Interviewer: The target is UDP-N-acetylglucosamine transferase subunit ALG13, from Mucorales: MSLFVTVGSTGFDDLIQQTTSREFVLSAVKNGFKRIQFQYGASEPIFIHNLQAYDGPPLDIDGYKYKNSITEDMNKADVIISHAGSGTILQALRLNNKKIIVVINSSLMDNHQCELANAMATEGYVICNELSELMDTIKTIHQTDLKPFPKPNPQIFASIVNEQMGFPL

The starting nanobody, numbered sequentially along its chain, is: EVQLVESGGGLVQPGGSLRLSCAASDYTISDLRIGWYRQAPGKGREFVAAINVFDLKQYADSVKGRFTISRDNSKNTVYLQMNSLRAEDTAVYYCAARDYDGYDYDYWGQGTQVTVSS

Folding the sequences together gives this model.
């Protein structure tokens, strides 16, 4: 399996810290991951420090600060760990056959920022995690089946998103 | 176009050492993931070692503790130090390069022969 971690241009220091930790990478290797690709944004200092100090099991770990498009990284991944950016979540959902973990920090985010992630998780399209849950989720993700996100009917898609976001039809 | 040139292969006795070099031209090696692969007669190409732009190093289990990969950016060159060589290390050794944000090795050297024989 291949894992893609994306945190947007502004970064997500705690997510990068955890996903580049020895413990997390060891768990990923034990659970069948062969590669982890990172889009780390403004969390670059944490990413570089942790990779240069890394002394755990061999794994293909690479990353970049920013690209014009993350679509290829998402397409190549079996599992996507994403920050709670609405555009990033929707982009990942459109790719079908992806296991999507959205990491939130409900103590730092307002209710509006969490609403899409929570709505998609309630419908079974994504896994929504607090950071503290991510280690347990990565251990079982290969056994977790998510509901495919409906794409063939734009009116049904728009209705699902609008109802969950509170937008009128 | 990235050009990769391997050197440092040869004939060596069991227990001996060799240092392979992979020199890059028309590209900065610090922007690449560099891998060493080998192919014995009648076998498929197998992974040996790799180094990425962050100096994260990987080794195949068969070479771990005996081989060391390193990079010299001032010489635009990656090295594979091979110690405690064994007959099973006999192969053509290839250097390959991949962009730091890529997935496939797009550039391959022509290979250098390593023969370990008593």
């Amino acid at each position: 399996m291949s894992l893609f971690v994306t945190v947007g241009s502004t970064g997500f220091d705690d997510l990068i810290q955890q996903t580049t930790s020895r413990e997390f990478v060891l768990s990923a290797v034990k659970n069948g991951f062969k590669r982890i690709q990172f889009q780390y944004g403004a969390s670059e200092p944490i990413f570089i420090h942790n990779l240069q100090a890394y002394d755990g099991p061999p794994l293909d770990i690479d990353g970049y600060k920013y690209k014009n498009s993350i679509t290829e990284d998402m397409n190549k991944a079996d599992v996507i760990i994403s920050h709670a950016g609405s555009g990033t979540i929707l982009q990942a959902l459109r790719l079908n056959n992806k296991k999507i973990i959205v990491v939130i920090n409900s103590s730092l985010m307002d209710n509006h920022q969490c609403e899409l992630a929570n709505a998609m998780a309630t419908e079974g399209y994504v896994i929504c995690n607090e950071l503290s849950e991510l280690m347990d989720t990565i251990k079982t993700i290969h056994q977790t089946d998510l509901k495919p996100f409906p794409k063939p009917n734009p009116q049904i898609f728009a209705s699902i998103v609008n109802e969950q976001m509170g937008f009128p039809l | 176009e990235v050009q990769l040139v391997e050197s440092g292969g040869g004939l060596v006795q069991p227990g001996g050492s060799l240092r392979l070099s992979c020199a890059a031209s028309d590209y900065t090696i610090s922007d690449l993931r560099i891998g060493w692969y080998r192919q014995a007669p009648g076998k498929g190409r197998e992974f040996v070692a790799a180094i990425n732009v962050f100096d994260l190093k990987q080794y195949a289990d068969s070479v771990k503790g005996r081989f060391t990969i390193s990079r010299d950016n001032s010489k635009n060159t990656v090295y594979l130090q091979m110690n405690s060589l064994r007959a099973e290390d006999t192969a053509v050794y290839y250097c390959a390069a991949r962009d730091y944000d890529g997935y496939d090795y797009d550039y391959w050297g022509q290979g250098t022969q390593v023969t370990v024989s008593s």

Designer: All structures and binding effects here are computed, not measured.

Interviewer: Should I worry that the binder substitutions p.Phe54Tyr and p.Tyr100Val might wreck binding?

Designer: Yes, binding is predicted to worsen greatly. Binder Phe54 originally rests against target Phe47, Ile48 and Leu51, and binder Tyr100 against target Tyr64. The variant cannot be placed reliably, and either substitution could be responsible.

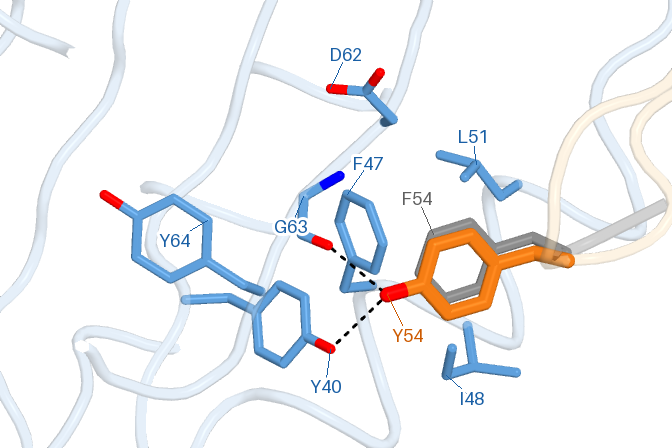
Substitution p.Phe54Tyr, old side chain gray and new orange, with target Phe47, Ile48 and Leu51 in blue. Dashes in these pictures mark polar contacts in a single prediction; the text follows the consensus of the predictions, so the two can differ.

Interviewer: Does p.Phe54Val reduce affinity?

Designer: Yes, predicted affinity falls sharply, with no dependable pose. Valine is hydrophobic, but probably too short to cover the helical patch that phenylalanine reaches.

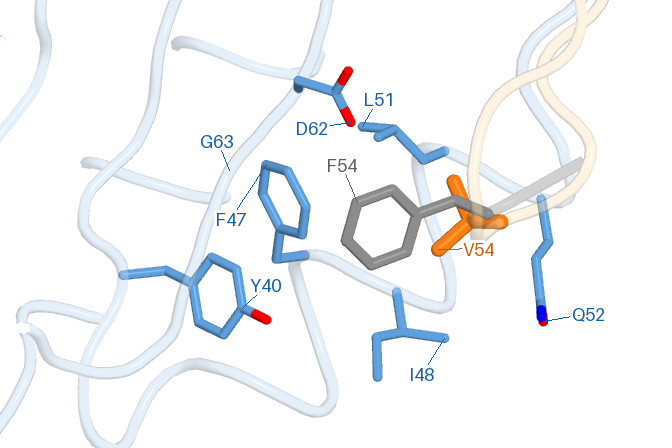
Substitution p.Phe54Val, overlaid on the earlier pose, with target Phe47, Ile48 and Leu51.

Interviewer: What's the verdict on p.Tyr103Asn?

Designer: Unfavorable: much weaker predicted binding. Binder Tyr103 lies against target Arg35, Gln37, Asp73 and Lys76, hydrogen-bonding to Asp73. The variant's placement is uncertain, but asparagine presumably cannot replace that broad ring.

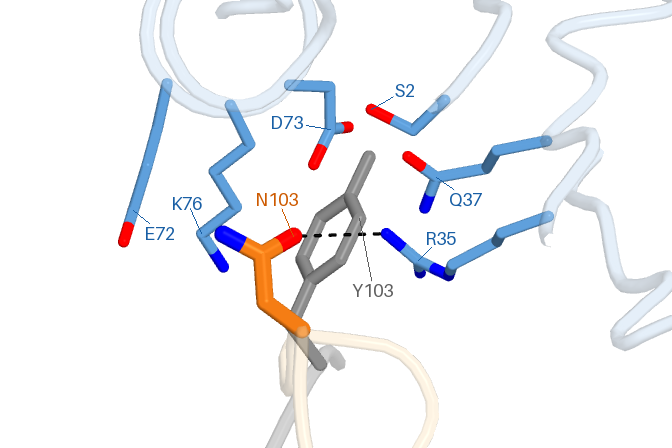
Substitution p.Tyr103Asn with target Arg35, Gln37, Asp73 and Lys76.

Interviewer: Can you tell me whether p.Asp101Thr with p.Gly102Ser damages the interface?

Designer: No, predicted binding holds. Binder Thr101 still meets target Tyr64 and Lys67, adding a backbone hydrogen bond to the latter, and binder Ser102 keeps the backbone bond to target Arg35. Without a clear gain, the starting design stays.

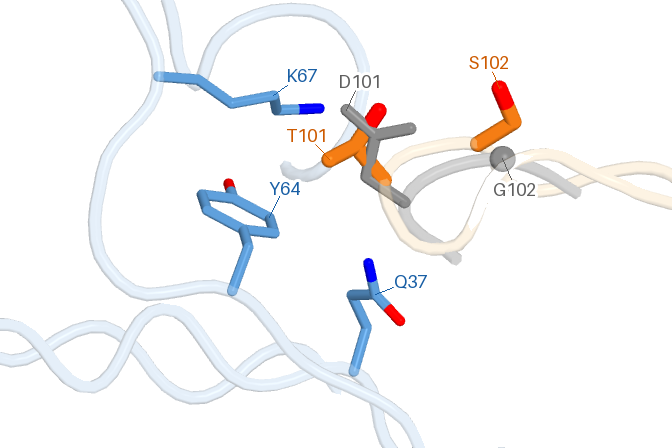
Substitutions p.Asp101Thr and p.Gly102Ser with target Gln37, Tyr64 and Lys67.

Interviewer: I'm worried about p.Arg98Tyr with p.Gly102Leu. Should I be?

Designer: Yes, binding is predicted to be far worse, and no convincing pose emerges. Binder Arg98 forms salt bridges with target Asp60 and Asp62, which tyrosine cannot do. Leucine might also crowd the loop, so the blame is unresolved.

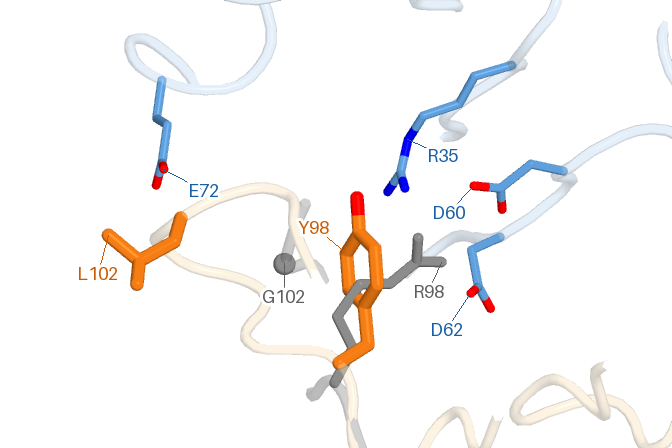
Substitutions p.Arg98Tyr and p.Gly102Leu, overlaid on the earlier pose, with target Arg35, Asp60 and Asp62.

Interviewer: Does p.Arg98Glu lower affinity?

Designer: Yes, computed affinity drops steeply, leaving no trustworthy pose. Although binder Arg98 sits near the like-charged target Arg35, the target's aspartates seem to matter more, and glutamate would probably repel them.

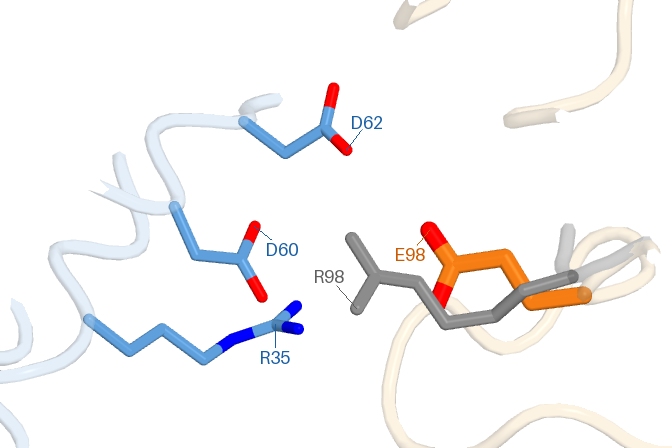
Substitution p.Arg98Glu, overlaid on the earlier pose, with target Arg35, Asp60 and Asp62.

Interviewer: What's the verdict on p.Asn52Leu with p.Arg98Asp?

Designer: Unfavorable: far weaker predicted binding, with the pose unresolved. Aspartate plausibly repeats the charge mismatch, while leucine cannot reproduce binder Asn52's hydrogen bond to the backbone of target Ile61. Their effects cannot be separated.

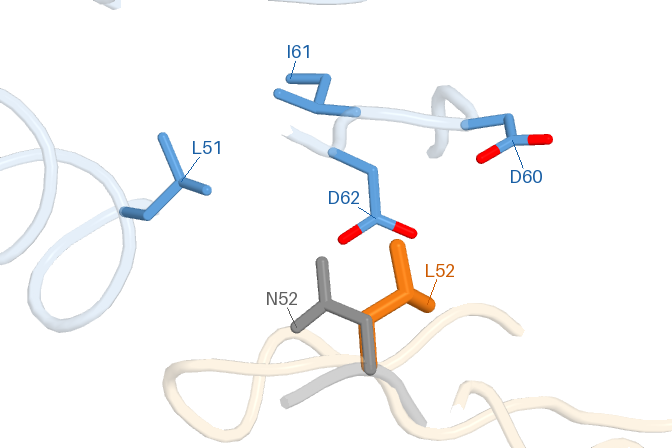
Substitution p.Asn52Leu, overlaid on the earlier pose, with target Asp60, Ile61 and Asp62.

Interviewer: Does p.Asn52Ser with p.Tyr103His damage the interface?

Designer: Yes, modelled binding suffers badly, and the binder has no reliable placement. Serine may fall short of target Ile61, and histidine offers less surface than tyrosine. The starting nanobody remains the best design so far.

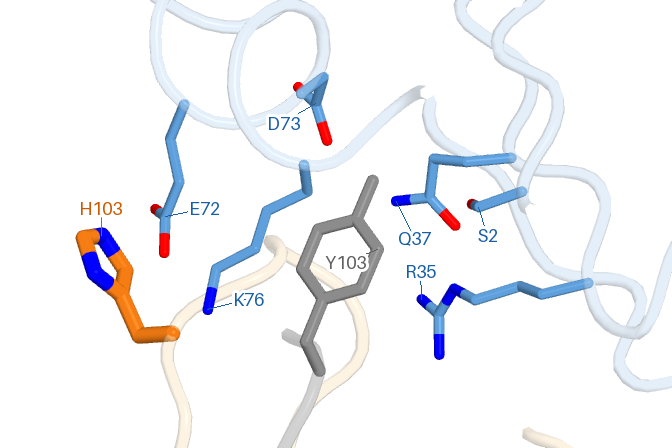
Substitution p.Tyr103His, overlaid on the earlier pose, with target Arg35, Asp73 and Lys76.

Interviewer: Should I worry about p.Arg33Lys with p.Tyr100Pro?

Designer: No, they are predicted to enhance binding, and both carry forward. Binder Lys33 preserves the salt bridge to target Asp60. Proline gives up tyrosine's packing against target Tyr64 and only grazes the target, while binder Tyr103 gains contact with target Glu72. Proline may stiffen CDR3 helpfully, but neither substitution is isolated.

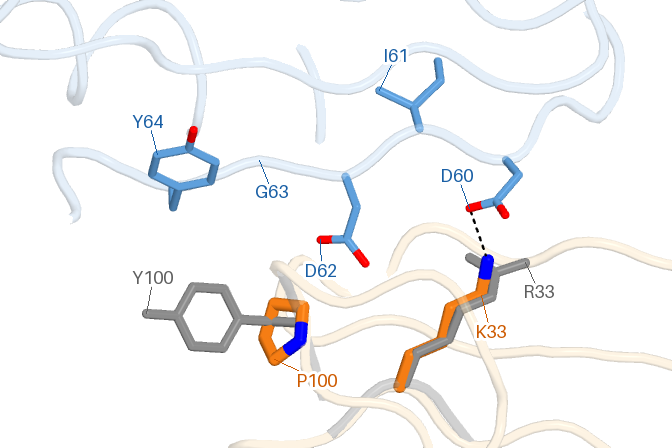
Substitutions p.Tyr100Pro and p.Arg33Lys with target Asp60, Asp62 and Tyr64.

Interviewer: Does p.Pro100Lys reduce affinity?

Designer: Yes, predicted affinity decreases, so proline stays. Lysine merely brushes target Asp62, and binder Tyr103 loses target Glu72. Since neither residue at position 100 makes much contact, loop shape may explain the difference.

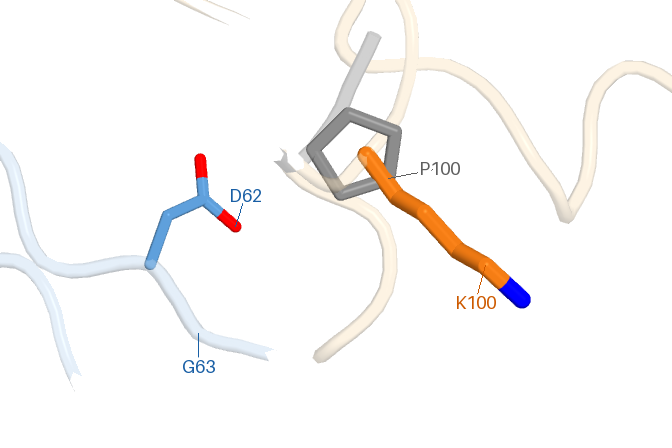
Substitution p.Pro100Lys with target Asp62 and Gly63.

Interviewer: What's the verdict on p.Gln58Asn with p.Asp101Ser?

Designer: Favorable: stronger predicted binding, making this the best design so far. Binder Asn58 keeps the hydrogen bond to target Leu59's backbone, with packing moving from target Leu59 and Asp60 to Pro58. New backbone hydrogen bonds link binder Ser101 to target Lys67 and binder Pro100 to target Gln37. The earlier threonine variant also bonds to Lys67 without improving, so that bond alone may not explain the gain.

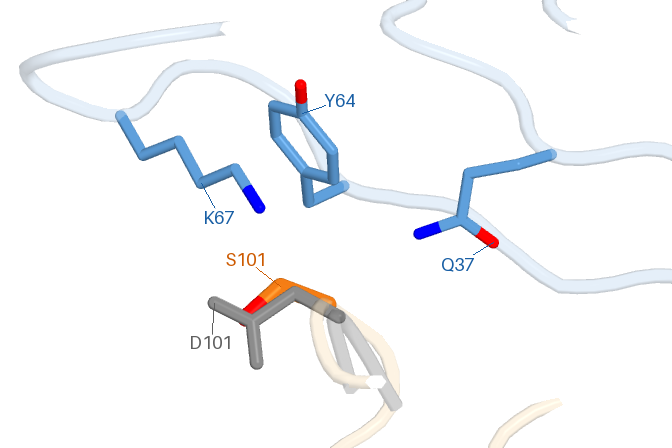
Substitution p.Asp101Ser with target Gln37, Tyr64 and Lys67.

Interviewer: Can you tell me whether p.Arg98Leu with p.Gly102Ala harms the interface?

Designer: Yes, predicted binding suffers greatly. The salt bridges at binder position 98 vanish, and leucine finds no lasting partner. The pose shifts: binder residue 102 bonds to target Lys67 instead of Arg35, and binder Asn58 releases target Pro58 and Leu59. The lost charge is a likely contributor.

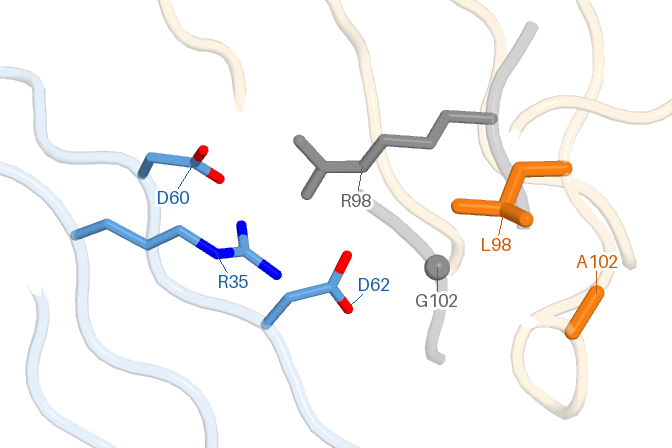
Substitutions p.Arg98Leu and p.Gly102Ala with target Arg35, Asp60 and Asp62.

Interviewer: Might p.Leu56Met with p.Asn58Glu wreck binding?

Designer: Binding is predicted to worsen. Methionine keeps leucine's contacts with target Tyr54 and Ile61 and adds Leu51, while glutamate retains asparagine's contacts. However, binder Pro100 and Ser101 lose their backbone bonds. Those losses, or added negative charge near target Asp60, may be the cost. Neither substitution stays.

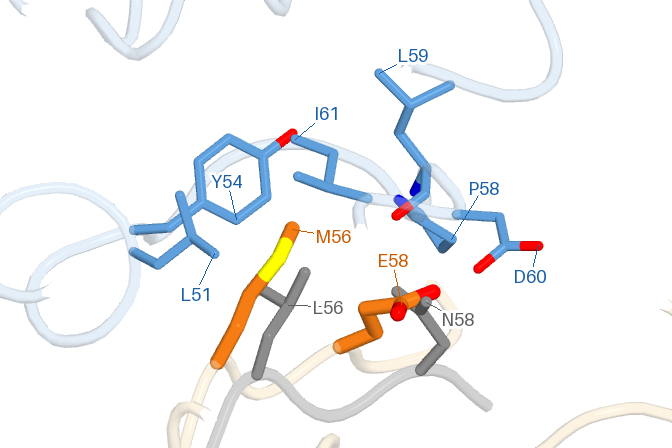
Substitutions p.Leu56Met and p.Asn58Glu with target Tyr54, Pro58, Leu59 and Ile61.

Interviewer: Does p.Tyr103Trp reduce affinity?

Designer: No, predicted affinity increases, and tryptophan is kept. It retains tyrosine's contacts, including the hydrogen bond to target Asp73, reaches target Ser2 and Ala77, and adds a backbone bond to target Arg35. Binder Asp104 gains a salt bridge with target Lys76, though it also nears the like-charged Glu72. The larger ring probably fills this site better while still donating a hydrogen bond.

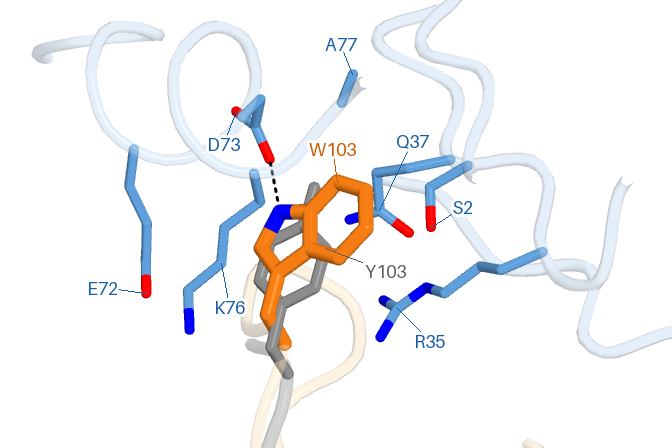
Substitution p.Tyr103Trp with target Ser2, Arg35, Asp73, Lys76 and Ala77.

Interviewer: What's the verdict on p.Phe54Trp with p.Gly102Ala?

Designer: Unfavorable: weaker predicted binding. Tryptophan stays on the hydrophobic patch, trading target Tyr40, which phenylalanine now touches, for target Asp62 and Gly63. Alanine keeps the backbone bond to target Arg35. These contacts don't clearly explain the decline.

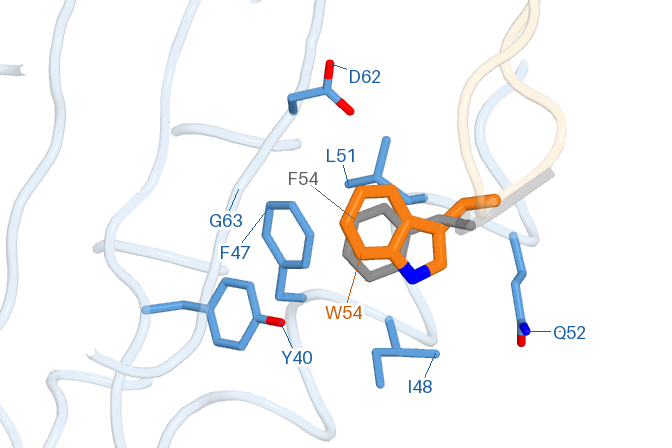
Substitution p.Phe54Trp with target Tyr40, Phe47, Ile48 and Leu51.

Interviewer: Does p.Lys33Arg with p.Arg98Val damage the interface?

Designer: Yes, computed binding suffers severely, with no credible pose. Binder Arg33 pairs with target Asp60 in the starting design, so suspicion falls mainly on valine, which cannot form salt bridges with the target's aspartates.

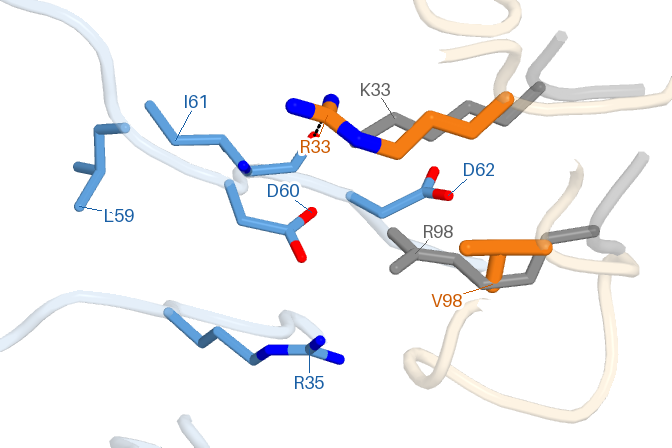
Substitutions p.Lys33Arg and p.Arg98Val with target Arg35, Asp60 and Asp62.

Interviewer: Which design is best overall?

Designer: The one carrying p.Arg33Lys, p.Gln58Asn, p.Tyr100Pro, p.Asp101Ser and p.Tyr103Trp, predicted to bind far better than the start: EVQLVESGGGLVQPGGSLRLSCAASDYTISDLKIGWYRQAPGKGREFVAAINVFDLKNYADSVKGRFTISRDNSKNTVYLQMNSLRAEDTAVYYCAARDPSGWDYDYWGQGTQVTVSS

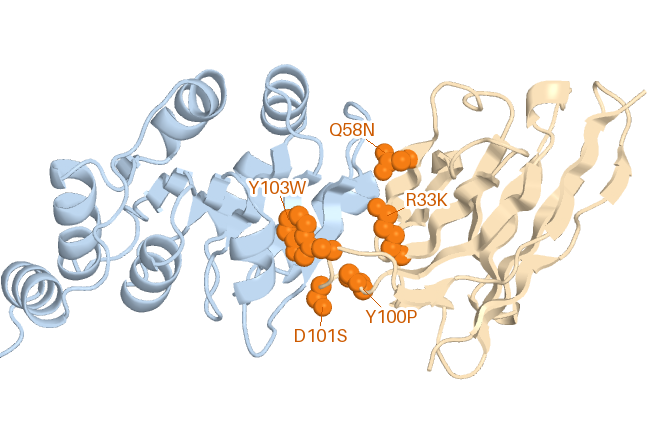
The final complex, target pale blue and binder pale orange, with side chains differing from the start as orange spheres.

Interviewer: What does this target want from a binder?

Designer: The predictions favor binder Arg98 facing target Asp60 and Asp62, supported by a positive residue at binder position 33. They favor binder Phe54 on the hydrophobic helix, with Leu56 alongside, and a large, hydrogen-bonding aromatic at 103, preferably tryptophan. Binder Asn52 and Asn58 offer short polar side chains to the target's backbone, while binder Pro100, Ser101 and Gly102 form a compact stretch making backbone bonds, though most of these preferences rest on paired substitutions.

The predictions disfavor replacing binder Arg98 with acidic or neutral residues, shrinking the aromatics at 54 or 103, and putting lysine at 100. Larger rings at 54 also fare worse, although only in combinations that leave the cause open.